The chemical problem at this site was how to cover exposed aromatic and aliphatic side chains, spread over strands and loops, while accommodating the charged groups beside them. The target was a pyridoxamine 5'-phosphate oxidase N-terminal domain-containing protein from the Terrabacteria group.

Target sequence: MSTEFPAAFQDLLEAQFATLATIGKDGGPQLTEVWFLFEDGKVKISLNDSRLKTKNLRARPQCSLFILDLANPFRYVDVRGTAVFEDDDDYEFAARVGAKYGADLRDHDGPDDRRVVVTIEPANVFAVDMNA

Starting minibinder, 84 residues: SKEEEARLVMTLETIRLYLKQVDKNMENLTEKEEEIVENIGKFYKFLEKLEDSFSPEVRKAMKKLKKILKKVQKKVEAHMKKKQ

All structures and outcomes here were predicted computationally, and none was tested experimentally. Each step made substitutions in the incumbent, the best binder so far, and was judged against it.

In step 1, L17H with I36L seemed to leave predicted affinity about intact, and neither was kept. Where the binder's Leu17 had only grazed the surface, histidine rested against target Phe17 and Glu33. Position 36 shifted from target Leu70 to Ala71. Elsewhere, a gained salt bridge may have offset a lost hydrogen bond.

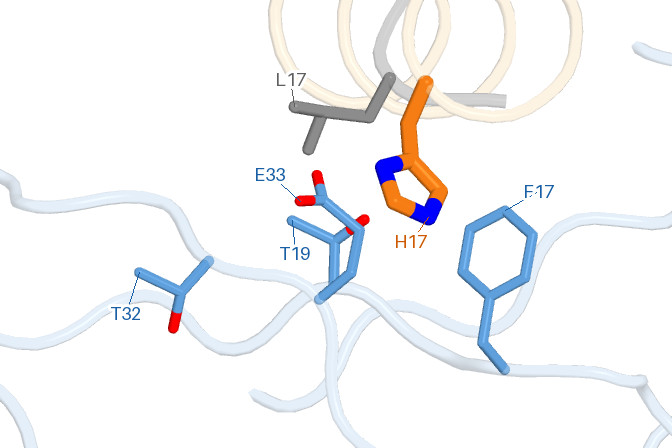
L17H near target Phe17 and Glu33, with the old side chain gray, the new one orange and target residues blue. These views use one predicted model apiece and draw its polar contacts as dashes; some don't hold up in repeat predictions, and the text doesn't count them.

Step 2, E3L with I15L, was likely a setback for modelled binding. Leu15 preserved isoleucine's contacts with target Leu68 and Pro73, but Leu3 could not replace the salt bridge to target Arg80. That lost charge pair was a plausible cause, though neither substitution was tried alone.

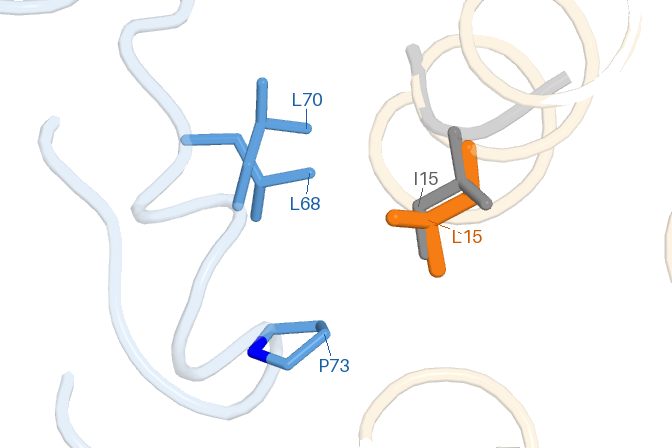
I15L beside target Leu68, Leu70 and Pro73.

The thing to know about R7K with Y18H, step 3, was that it greatly weakened the predicted interaction. In the incumbent, Arg7 hydrogen-bonded to target Tyr76, and Tyr18 lay against target Phe17 and Leu70. The variant could not be placed reliably, so its contacts were unknown.

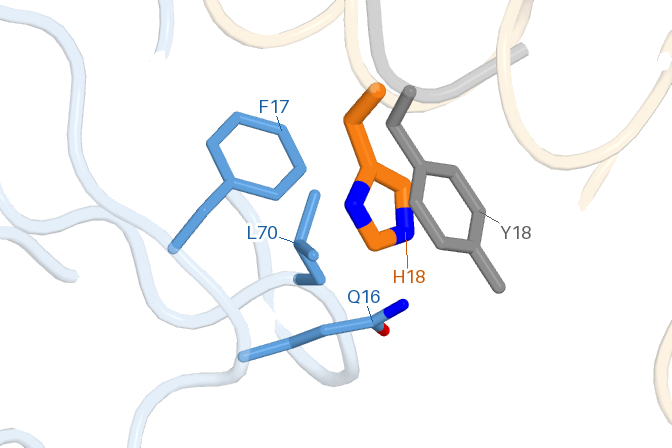
Y18H overlaid on the earlier pose, near target Gln16, Phe17 and Leu70.

In the Y18K and N39M variant of step 4, predicted recognition was far poorer, with no dependable binding geometry. Lysine removed the aromatic ring at position 18, while methionine lacked the amide of the binder's Asn39, which had hydrogen-bonded to the backbone of target Ala71. Either loss could have mattered.

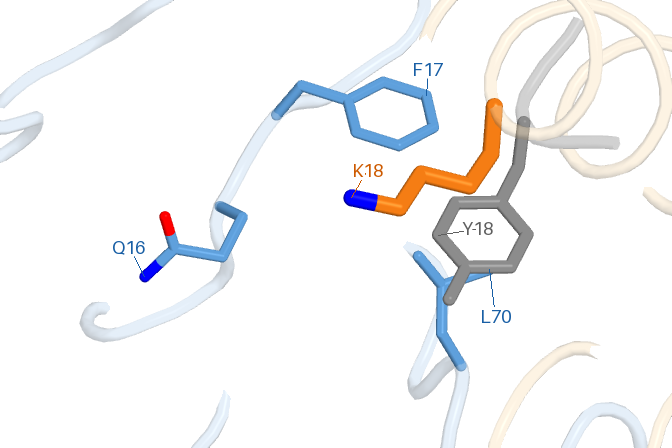
Y18K beside target Gln16, Phe17 and Leu70.

Step 5, Q21H with F46W, seemed to diminish predicted affinity. Binder position 21 still only brushed target Glu33, and tryptophan met target Phe74 as phenylalanine had. The contacts did not explain the decline.

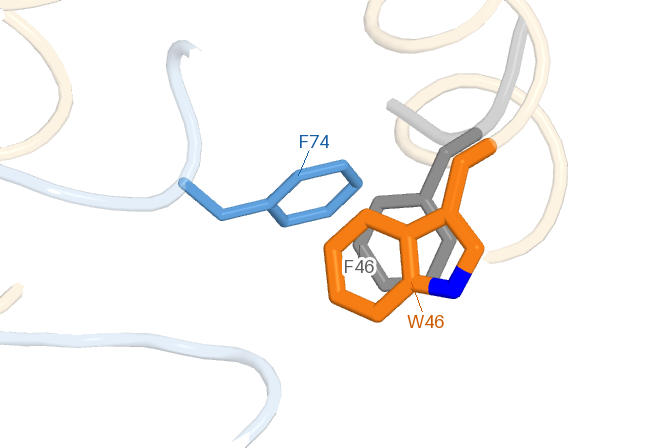
F46W next to target Phe74.

Y18G with F43M, step 6, was likely a major setback, and no trustworthy complex was predicted. Glycine stripped away the side chain covering target Phe17 and Leu70, while flexible methionine replaced a ring seated against target Pro73, Phe74 and Met130. Losing aromatic packing on both helices was presumably too costly.

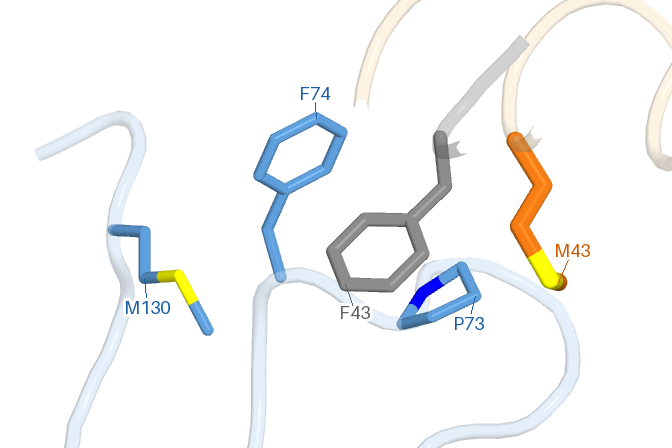
F43M overlaid on the earlier pose, near target Pro73, Phe74 and Met130.

Step 7 paired F43H with F46I and sharply weakened the modelled interaction, leaving the binder's placement uncertain. Both phenylalanines had reached from the second helix to target Phe74. A more polar ring and a branched aliphatic group may have matched that greasy loop poorly.

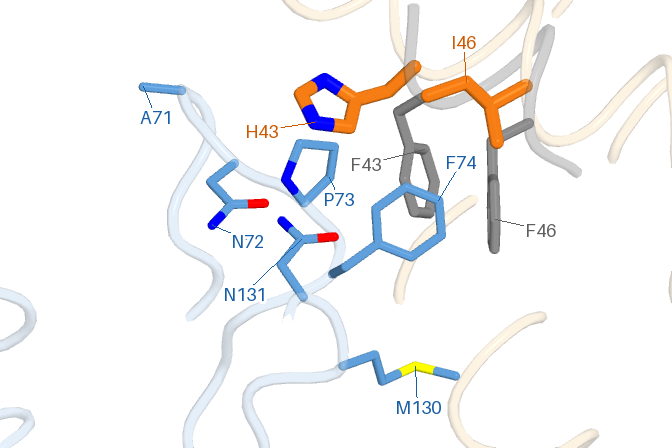
F43H and F46I around target Pro73, Phe74 and Met130.

In step 8's T11V and I15Y variant, computed recognition was much poorer. The binder shifted, and its position 11 left target Phe66 and Leu68 for Pro73. Tyr15 gained a hydrogen bond to the backbone of target Leu70, but the binder's Arg7 and Met10 lost some packing. The bulkier tyrosine may have displaced the first helix.

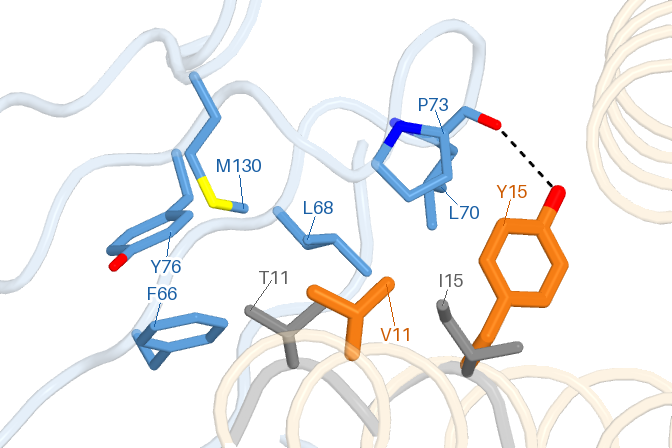
T11V and I15Y among target Phe66, Leu68, Leu70 and Pro73.

Step 9, T11S with I36E, seemed to enhance predicted affinity, and this variant became the incumbent. Ser11 kept contact with target Phe66 but let go of Leu68, while Glu36 still leaned on target Leu70. The binder's Leu17 also reached target Leu31. A smaller side chain may have eased the helix's fit, or glutamate may have suited a partly exposed edge.

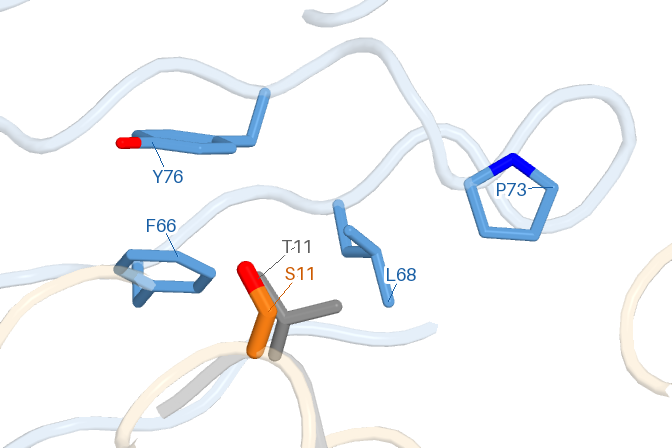
T11S near target Phe66 and Leu68.

Y18W with Q21I, step 10, was likely a large setback for modelled binding. Both positions still touched target Phe17, and Trp18 retained target Leu70 while adding a hydrogen bond to target Gln16. However, the binder's Thr14 and Leu17 lost packing against target Thr19 and Leu31 respectively, suggesting a less snugly seated helix.

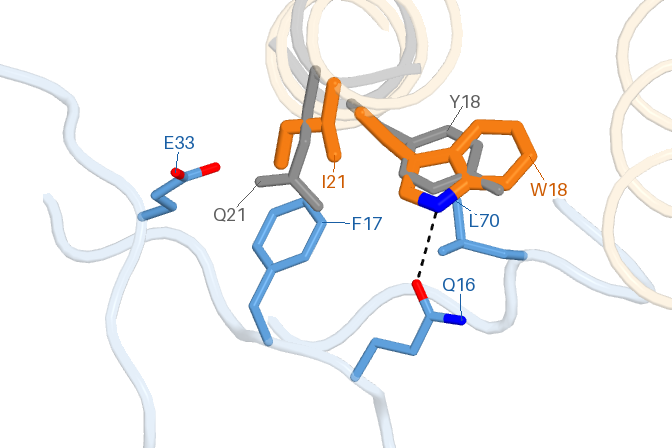
Y18W and Q21I beside target Gln16, Phe17, Glu33 and Leu70.

The thing to know about step 11, E36W with F46R, was that it badly weakened the predicted interaction. Trp36 added target Gln16 to its Leu70 contact, and Arg46 stayed on target Phe74 while hydrogen-bonding to target Asn131. Meanwhile, the first helix lost packing against target Thr19 and Phe17, which may have outweighed those gains.

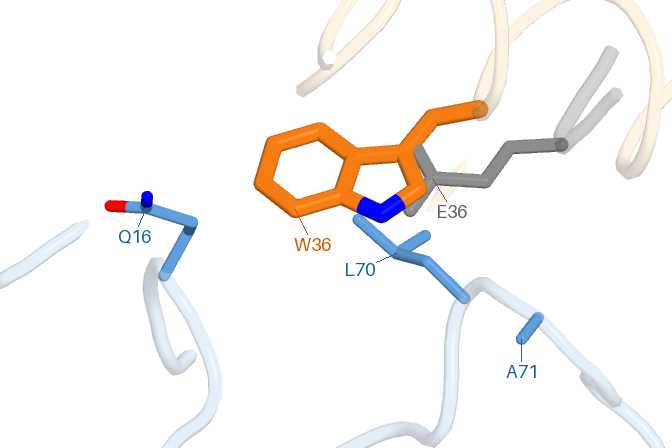
E36W near target Gln16, Leu70 and Ala71.

In the R7H and L50K variant of step 12, predicted recognition was better, and both substitutions were carried forward. The binder's Arg7 had sat near the similarly positive target Arg80. Histidine, usually neutral, kept the hydrogen bond to target Tyr76 and added one to target Asp78. Lys50, like the leucine before it, made no lasting target contact, so His7 offered the more direct explanation, although it was not tested alone.

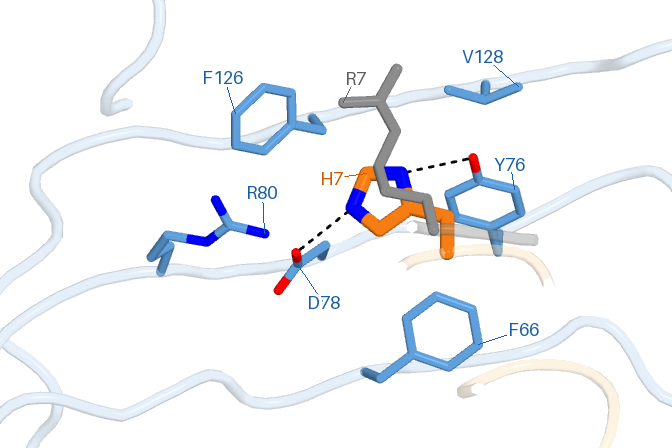
R7H among target Tyr76, Asp78, Arg80 and Phe126.

Step 13, A6R with E51K, seemed to enhance predicted affinity and gave a new incumbent. Neither original residue had consistently touched the target. Lys51 remained out of contact, and Arg6 approached target Arg80, a like-charge pairing that did not explain the gain. The effect may have been indirect, since the first helix recovered packing on target Thr19 and Phe17 while shedding some elsewhere.

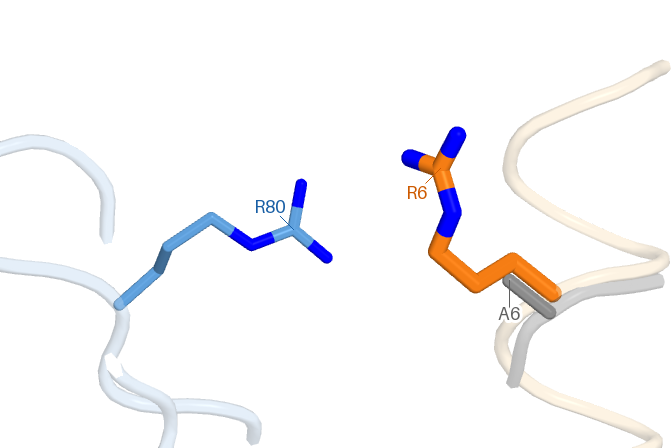
A6R next to target Arg80.

R6Y with E36D, step 14, was likely a setback for computed binding. Tyrosine removed the like-charge pairing but only skimmed the target's strands. Asp36 held on to target Leu70 and lost Ala71, perhaps because it was a methylene shorter than glutamate.

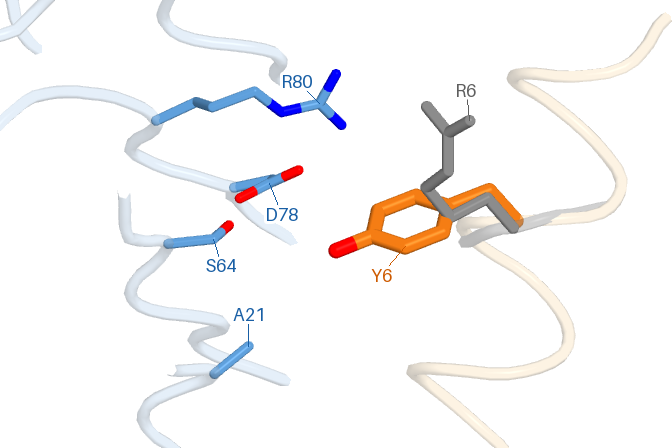
R6Y near target Ala21, Ser64, Asp78 and Arg80.

Step 15, L8V with Q21K, left the predicted interaction essentially alone, so the incumbent stayed. Binder position 8 had no persistent target contact in either form. Lys21 kept glutamine's contact with target Phe17 and added a salt bridge to target Glu33, perhaps worth little where water competed for both charges.

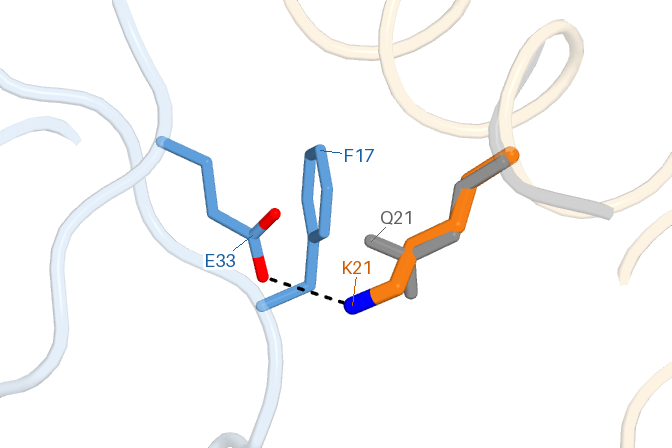
Q21K beside target Phe17 and Glu33.

In step 16's T14N and E36K variant, predicted recognition was far poorer, and no reliable pose emerged. The binder's Thr14 had nestled among target Phe17, Thr19, Phe66 and Leu68, hydrogen-bonding to Thr19. Asparagine's more polar amide probably fitted that hydrophobic patch poorly, though the charge reversal beside target Leu70 and Ala71 could also have contributed.

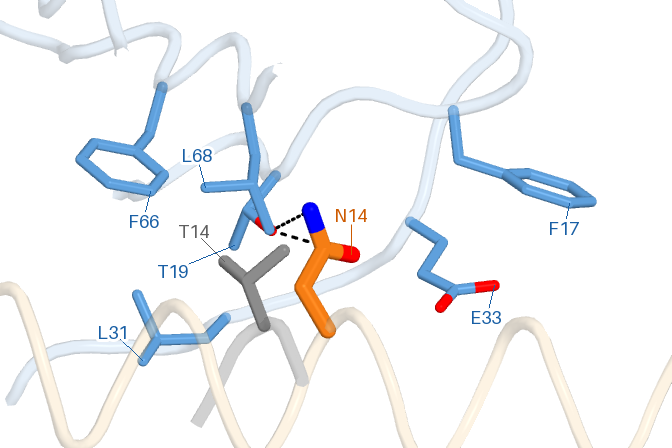
T14N among target Phe17, Thr19, Phe66 and Leu68.

The best design was the one from step 13, carrying A6R, R7H, T11S, I36E, L50K and E51K. It was predicted to be far better than the start and had a confidently modelled interface.

Final sequence: SKEEERHLVMSLETIRLYLKQVDKNMENLTEKEEEEVENIGKFYKFLEKKKDSFSPEVRKAMKKLKKILKKVQKKVEAHMKKKQ

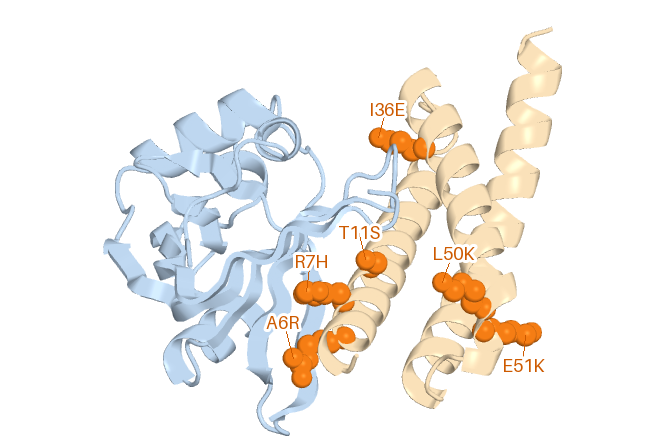
The final complex, with the target pale blue, the binder pale orange and substituted side chains as orange spheres.

The predictions favored a first helix that covered the target's hydrophobic patch with Met10, a small Ser11, Thr14, Ile15 and Leu17. Threonine at 14 offered both packing and a hydrogen bond. Tyrosine was preferred at binder position 18, against target Phe17 and Leu70, where every replacement belonged to a much poorer variant. Near target Tyr76, Asp78 and Arg80, the favored binder carried a hydrogen-bonding His7 and an acidic Glu3.

On the second helix, the predictions favored Glu36 beside target Leu70 and Ala71, Asn39 for its backbone hydrogen bond, and Phe43 and Phe46 against target Phe74. They disfavored variants that removed those rings or put bulkier aromatics at binder positions 15, 18, 36 or 46, even when new hydrogen bonds appeared. Because substitutions always came in pairs, each single-position preference remained an inference.